# Designing a nanobody against a YcxB-like protein

Target, a YcxB-like protein domain-containing protein: MNEFPTQEITGIKLGVQPHGMVMQQKMGMQQGVANISWKDVSEWYDSPQFLLMTFTVKGQQGSFFLPKRMDSKNFSFNTIRKHLNESVGQAKKL

Starting binder, a 113-residue nanobody (VHH): QVQLQESGGGLVQAGGSLRLSCAASGNSDSIDNVGWYRQAPGKEREFVAAIDPDDETYYADSVKGRFTISRDNAKNTVYLQMNSLKPEDTAVYYCASGFGFYWGQGTQVTVSS

A model of the two together, with the target as the first chain:
Amino acid sequence: MNEFPTQEITGIKLGVQPHGMVMQQKMGMQQGVANISWKDVSEWYDSPQFLLMTFTVKGQQGSFFLPKRMDSKNFSFNTIRKHLNESVGQAKKL
Amino acid sequence: QVQLQESGGGLVQAGGSLRLSCAASGNSDSIDNVGWYRQAPGKEREFVAAIDPDDETYYADSVKGRFTISRDNAKNTVYLQMNSLKPEDTAVYYCASGFGFYWGQGTQVTVSS
């Protein structure tokens, strides 16, 4: 059982950790786990409706599109923004 | 592995319409969170539209009212209906998963004046 704070949408669980984000995903009968370091993030966007970040891990591009309703005490957008500002710099404008 | 394949791009006159498709294949169970992005020559890639797992839709200000994103779960496909096209909409359009590592190869849209 996973004990870190997470948000779950359609079989995908996302968590915020000090060094990055963790994603758990159902893949049929199996689960995959991916760790995305803040330093793997290349760009991020901050809007009133969502946070968006793009990243590359081991040569694979990916993204997290995070609707504002995911923001909570257990999945804090302010914590994410702090880490992205420190690792990437200012959010890009939409 | 999941693959995203864009289609539907082409050449169209200003004021015209195109519908782009983003079909998921491989091991994907769904297209729960998909976004469209575009990149014009000499410009940075920009967000266009997204649809989330609750069917909520999101649009860049530059396309609001002209573009509509939708999802057909039976076909495992997300669509971008582009109306009232302008020359500044000319770009390569990409679809990408909003929860993971899947990014399409792009489809060219060219809007002539």

The site lies mostly on the target's β-strands. The binder's CDR3 backbone hydrogen-bonds to target S63 and F65, while its side chains meet largely hydrophobic surfaces. CDR2 covers target F65, P67 and R69, CDR1 reaches target T10, and the framework rests against target L52 and L94. Numbering is sequential along each chain and follows no antibody scheme.

All structures and outcomes here are computed rather than measured, so every binding effect is a prediction. Each candidate makes substitutions in the working design, the best binder so far, and is compared with it.

## 1. A50K+E56D+F101W

Binder A50 rests on target F65, and binder E56 grazes target R69. Binder F101 sits in a pocket of target M23, A34, I36, F55, V57 and Q60. Hypothetically, would A50K+E56D+F101W make binding worse or better?

Prediction: Far worse, with no reliable bound structure. A charge against target F65 or an oversized ring in the pocket could be responsible. The starting binder remains the working design.

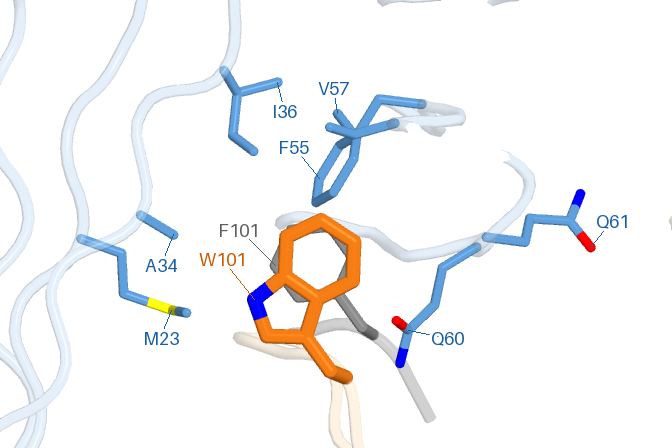
Binder F101W, with the old side chain gray, the new one orange, and target residues including M23, I36 and F55 blue. Each close-up shows one of several predicted models, with close polar atoms joined by dashes; a bond that most other predictions lack is treated as absent in the text.

## 2. D52E+F101Y

Binder D52 touches target P67 and forms a salt bridge with target R69, while binder F101 occupies its pocket. Does D52E+F101Y give better predicted affinity than the working design has?

Prediction: No, much poorer affinity, and the candidate is dropped without a convincing placement. Glutamate preserves the charge, so suspicion leans toward tyrosine's hydroxyl in a mostly nonpolar pocket.

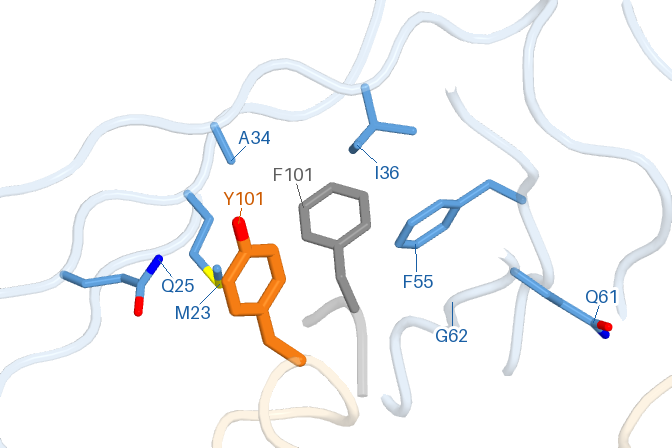
Binder F101Y with target M23, A34, I36 and F55.

## 3. Y58E+G100L

Binder Y58 lies against target Q49, F50, F65 and P67 and hydrogen-bonds to target R69. Binder G100 pairs backbone to backbone with target S63. Y58E+G100L: keep or toss, on modeled binding?

Prediction: Toss; binding worsens greatly, and no dependable complex emerges. Glutamate probably suits the aromatic patch poorly, and leucine may crowd the paired backbones.

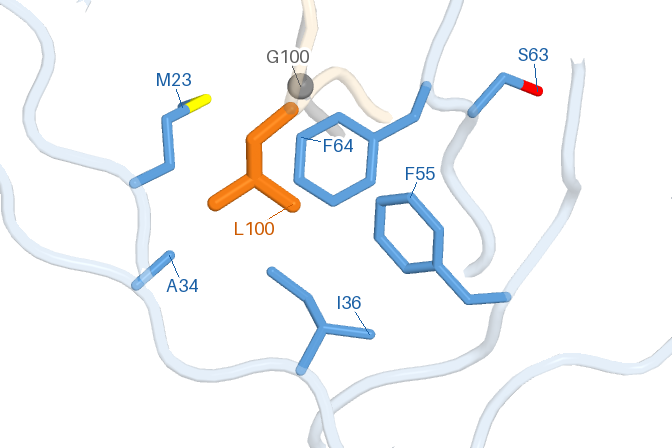
Binder G100L with target M23, F55, S63 and F64.

## 4. D52E

Binder D52, beside target P67 and R69, now lengthens by a methylene with no other change. Is the D52E candidate likely to gain or lose affinity?

Prediction: Likely neither; affinity probably holds, and the working design stays. Binder E52 keeps the packing and salt bridge. Binder W103 gains contact with target Q61 and G62, while binder P53, D54 and F101 lose packing against target I9, R69 and M23, respectively. This tolerance points to F101Y as the problem in candidate 2.

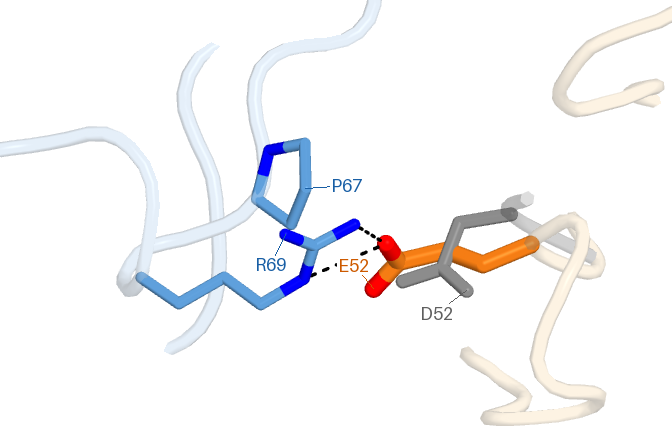
Binder D52E with target P67 and R69.

## 5. Y58F+F101L

Binder Y58 covers the patch around target F50 and hydrogen-bonds to target R69, and binder F101 fills the pocket by target F55. Would Y58F+F101L be expected to weaken or strengthen binding?

Prediction: Weaken it, so neither substitution is kept. The bound arrangement is uncertain. Leucine may fill the pocket less fully than a flat ring, though the hydroxyl lost at binder position 58 could also matter.

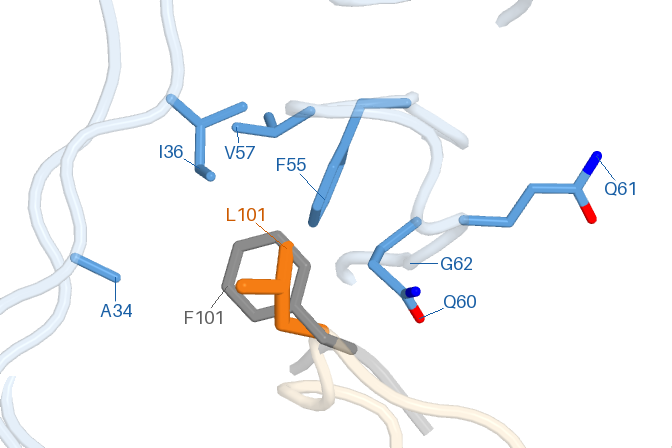
Binder F101L with target I36, F55, V57 and Q60.

## 6. D54S+Y58D

In CDR2, binder D54 forms a salt bridge with target R69, and binder Y58 touches both that arginine and the aromatic patch. Does D54S+Y58D improve on the working design's computed affinity?

Prediction: No, far poorer affinity, without a credible docking arrangement. The discarded pair removes an acid facing target R69 and swaps a broad ring for a short charged group, and either could hurt.

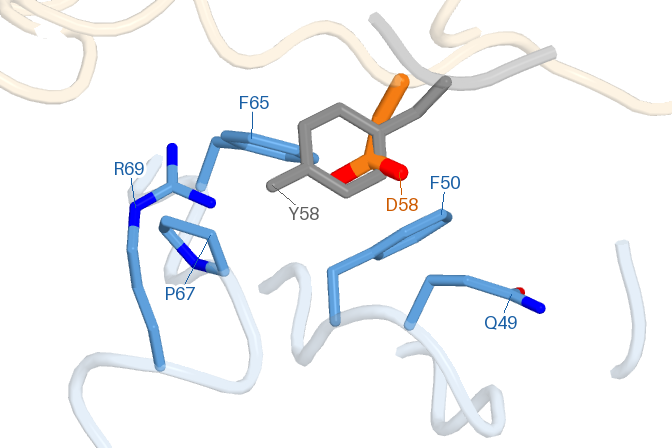
Binder Y58D with target Q49, F50, F65, P67 and R69.

## 7. D32M+F99M

Binder D32 in CDR1 touches target T10, and binder F99 in CDR3 nestles among target I9, I12, L14 and M70. D32M+F99M: keep or toss, for predicted binding?

Prediction: Keep; binding improves, and both join the working design. Binder M32 still meets target T10, while binder M99 contacts target I9, L14, L66 and M70. Flexible methionine may fit this hydrophobic surface better, and removing aspartate may make position 32 easier to bury. Neither can be credited alone.

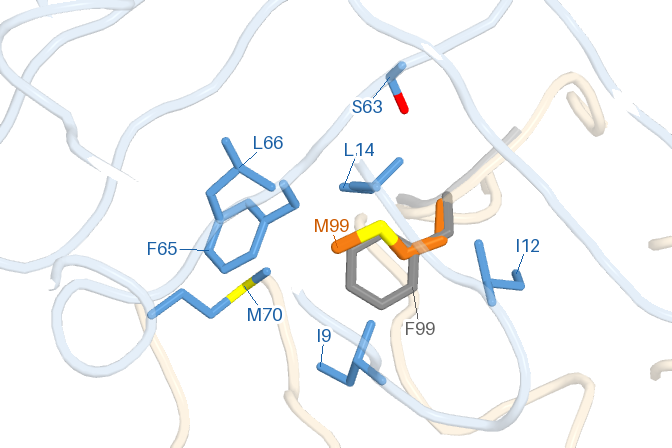
Binder F99M with target I9, I12, L14, L66 and M70.

## 8. D52E+Y58H+Y102R

Binder D52 meets target P67 and R69, binder Y58 now touches target Q49, F50 and F65, and binder Y102 skims target Q61. Is D52E+Y58H+Y102R likely to raise or lower affinity?

Prediction: Likely to raise it, and all three carry forward. Binder E52 adds packing against target F65, binder H58 keeps tyrosine's partners, and binder R102 only brushes target Q25 and Q61.

In the framework, binder Y37 gains contact with target T54, and binder R45 hydrogen-bonds to target T54 and K92. These gains may outweigh binder F47 leaving target F65 and binder D54 leaving target R69, but the responsible substitution is unclear.

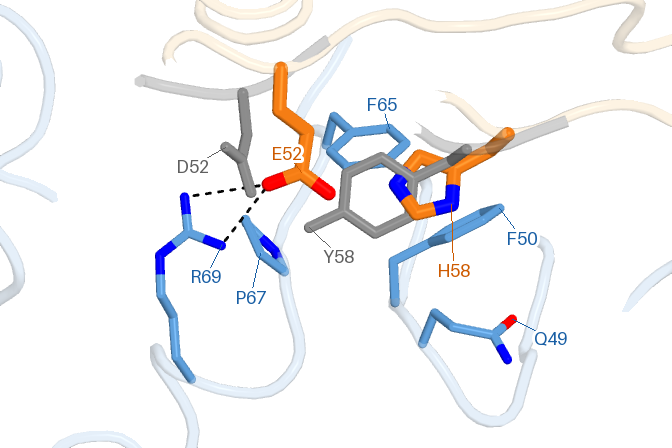
Binder Y58H+D52E with target Q49, F50, F65, P67 and R69.

## 9. D29E

Binder D29, in CDR1, makes only glancing contact with target Q25. Hypothetically, would D29E make this a worse binder or a better one?

Prediction: Much worse, with no trustworthy bound position, so D29 stays. The contacts do not explain why such a conservative substitution costs so much.

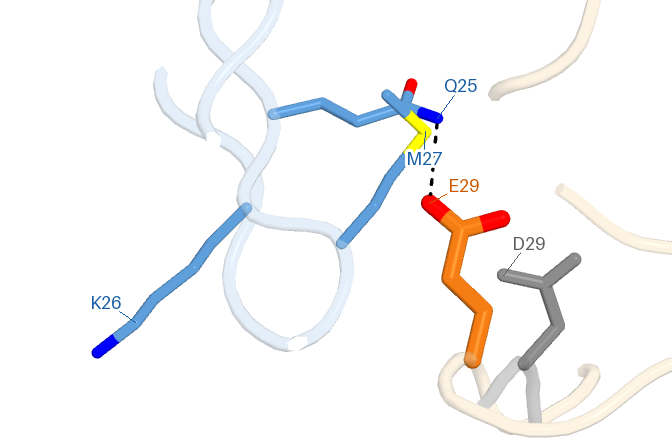
Binder D29E with target Q25, K26 and M27.

## 10. D29Y+M99T

Binder D29 sits at the rim near target Q25, and binder M99 currently rests against target I12, L14 and F64. Does D29Y+M99T give higher modeled affinity than the working design has?

Prediction: No, far lower affinity, and the candidate is set aside with its placement unresolved. Short, polar threonine probably covers the hydrophobic surface poorly, but candidate 9 suggests that losing binder D29 could be enough.

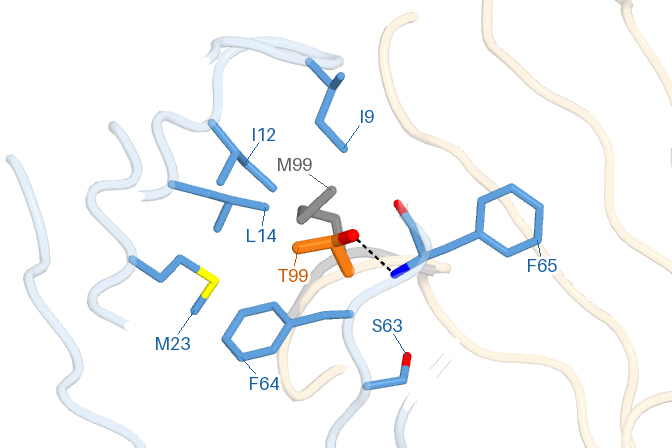
Binder M99T with target I9, I12, L14 and F64.

## 11. N33F+E52D

Binder N33 touches target F65. Binder E52 lies against target F65 and P67 and pairs with target R69. N33F+E52D: keep or toss, on computed binding?

Prediction: Toss; binding worsens. Binder F33 meets target I9 and P67 instead of F65. Binder D52 scarcely reaches target F65 and loses its salt bridge, although binder D54 regains one with target R69. Aspartate made that bridge in earlier designs, so the bulky ring may be disturbing the local fit.

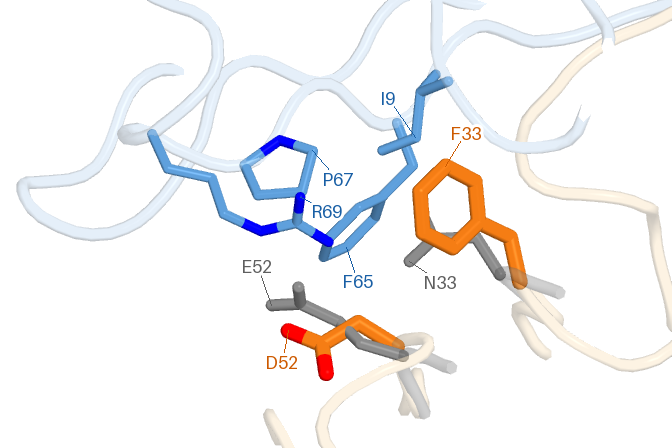
Binder N33F+E52D with target I9, F65, P67 and R69.

## 12. E52L+G100T

Binder E52 offers its charge to target R69, and binder G100 hydrogen-bonds to the backbone of target S63. Is the E52L+G100T candidate likely to gain or lose affinity?

Prediction: Likely to lose a great deal, and it is not adopted. No well-defined complex results. Leucine cannot form the salt bridge, and branched threonine may obstruct the backbone pairing.

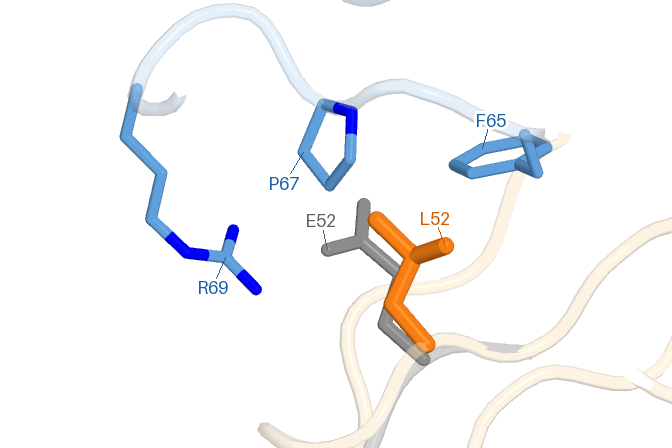
Binder E52L, overlaid on the earlier design's pose, with target F65, P67 and R69.

## 13. N33I

Binder N33 places a polar CDR1 side chain by the ring of target F65. Would N33I be expected to make binding worse or better?

Prediction: Better, and N33I enters the working design. Binder I33 keeps target F65 and adds target I9. A compact hydrophobic side chain seems able to span both, whereas phenylalanine in candidate 11 reaches I9 but gives up F65.

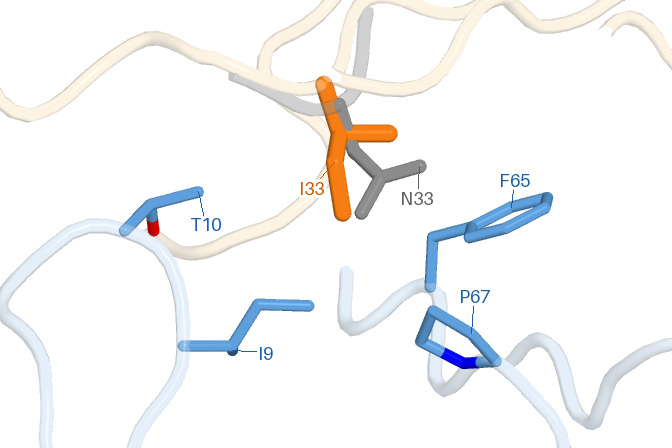
Binder N33I with target I9, T10, F65 and P67.

## 14. I33W+H58L+F101H

Binder I33 spans target I9 and F65, binder H58 covers target Q49, F50 and F65, and binder F101 holds its pocket. Does I33W+H58L+F101H surpass the working design in predicted affinity?

Prediction: No, much poorer affinity, with no reliable placement, and none is retained. Tryptophan may be too large, leucine lacks a ring for the aromatic patch, and histidine may be too polar for the pocket. Their effects cannot be separated.

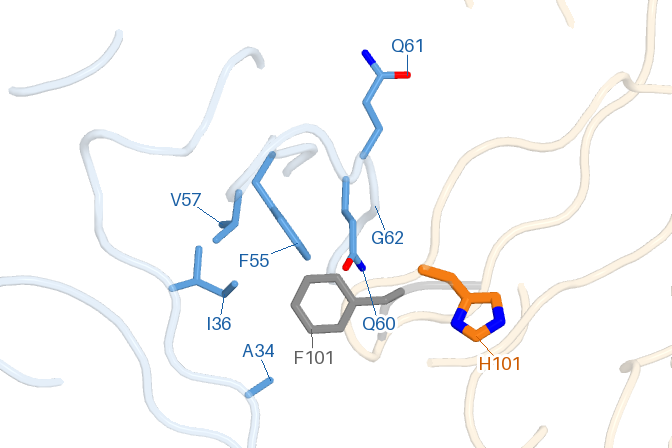
Binder F101H with target A34, I36, F55 and V57.

## 15. A50K+H58M+M99Y

Binder A50 and H58 both lean on target F65, while binder M99 meets target I12, L14 and F64. A50K+H58M+M99Y: keep or toss, for expected binding?

Prediction: Toss; binding worsens sharply, leaving the new contacts uncertain. As in candidate 1, lysine may be too long and charged for alanine's place, although neither candidate isolates it. Losing the ring at binder position 58 or introducing a hydroxyl at 99 could contribute.

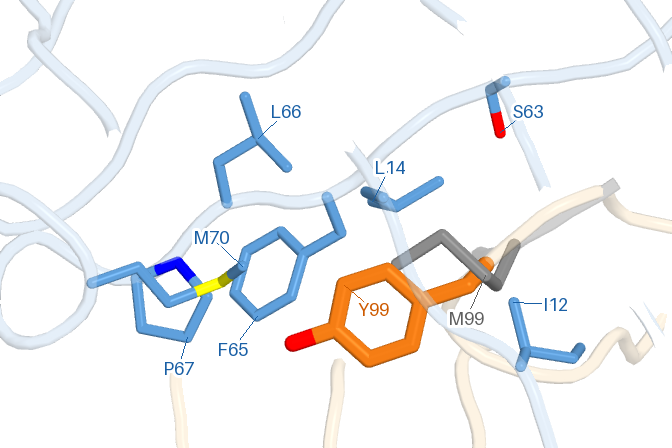
Binder M99Y with target I12, L14, L66 and M70.

## 16. H58Y+G100D

Binder H58 lies on target Q49, F50 and F65, and binder G100 runs alongside target S63. Is affinity likely to rise or fall with H58Y+G100D?

Prediction: Likely to fall steeply, with no convincing complex, so the working design stands. Tyrosine is accommodated at position 58 in earlier designs, making G100D the stronger suspect: it brings bulk and charge to the paired backbones.

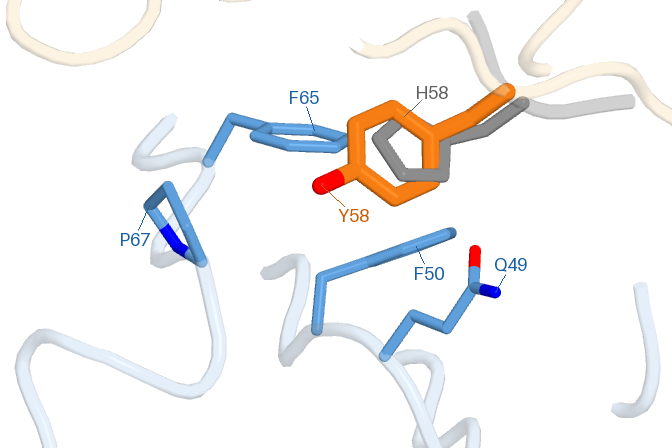
Binder H58Y with target Q49, F50, F65 and P67.

## 17. S30M+P53D

Binder S30 in CDR1 grazes target T10, and binder P53 in CDR2 now has no persistent target contact. Does S30M+P53D give better computed affinity than the working design has?

Prediction: Yes, better affinity, and both carry forward. Binder D53 touches target T10 and forms a salt bridge with target R69, and binder I33 also gains T10. Binder M30 makes no lasting contact, so the added charge pairing is a plausible explanation, though neither substitution is tested alone.

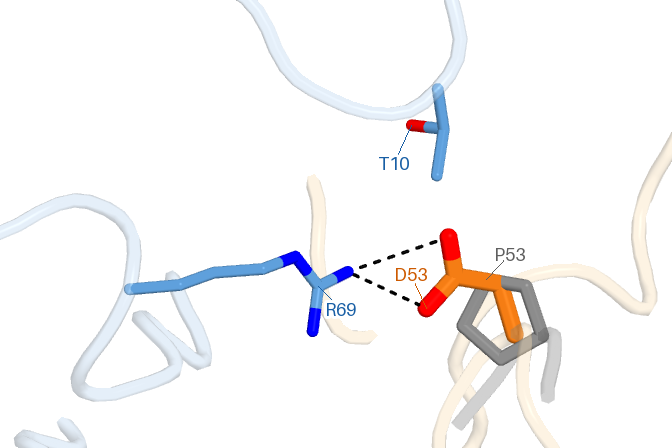
Binder P53D with target T10 and R69.

## 18. G100Y

Binder G100, which has no side chain, still bonds to the backbone of target S63. Hypothetically, would G100Y weaken or strengthen binding?

Prediction: Weaken it severely, with no dependable bound structure, so glycine stays. This lone substitution agrees with the candidates carrying leucine, threonine or aspartate here. The backbone pairing probably needs glycine's small size or conformational freedom.

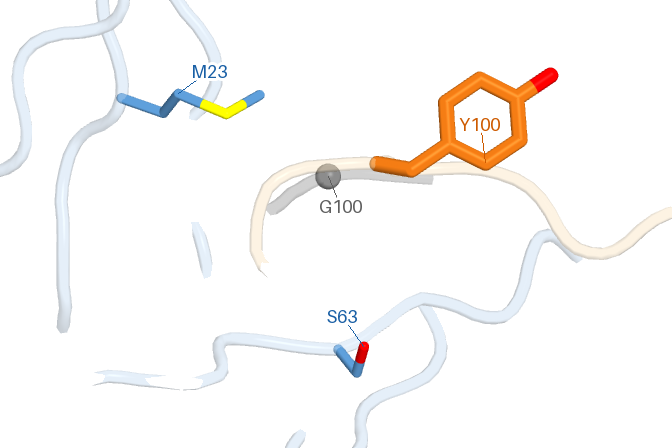
Binder G100Y with target M23 and S63.

## The resulting design

Candidate 17 is the overall best: QVQLQESGGGLVQAGGSLRLSCAASGNSDMIMIVGWYRQAPGKEREFVAAIEDDDETHYADSVKGRFTISRDNAKNTVYLQMNSLKPEDTAVYYCASGMGFRWGQGTQVTVSS

It carries S30M+D32M+N33I+D52E+P53D+Y58H+F99M+Y102R. Its predicted binding is far better than the starting binder's, and its interface is modeled with confidence.

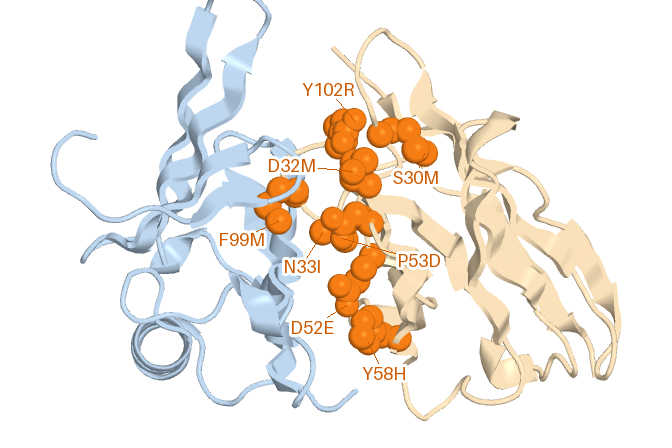
The whole final complex, with the target pale blue, the binder pale orange, and side chains that differ from the start as orange spheres.

## What does this target want from a binder?

The predictions favor a CDR3 whose backbone, at binder S97, G98 and G100, bonds to the strand bearing target S63 and F65. Hydrophobic side chains flank G100: methionine at 99 for the surface around target I12 and L14, and phenylalanine at 101 for the pocket around target I36 and F55.

Around target F65, they favor compact isoleucine at binder position 33, small alanine at 50 and a ring such as histidine or tyrosine at 58. Target R69 suits nearby acids, here binder E52 and D53. The unaltered framework adds packing through binder Y37, F47 and W103, and salt bridges from binder E44 and R45 to target K92 and E43, respectively.

The predictions most directly disfavor replacing binder G100 or, for unexplained reasons, D29. Evidence from combined substitutions also argues against replacing binder F101, or placing large aromatics at 33, lysine at 50 or acids at 58.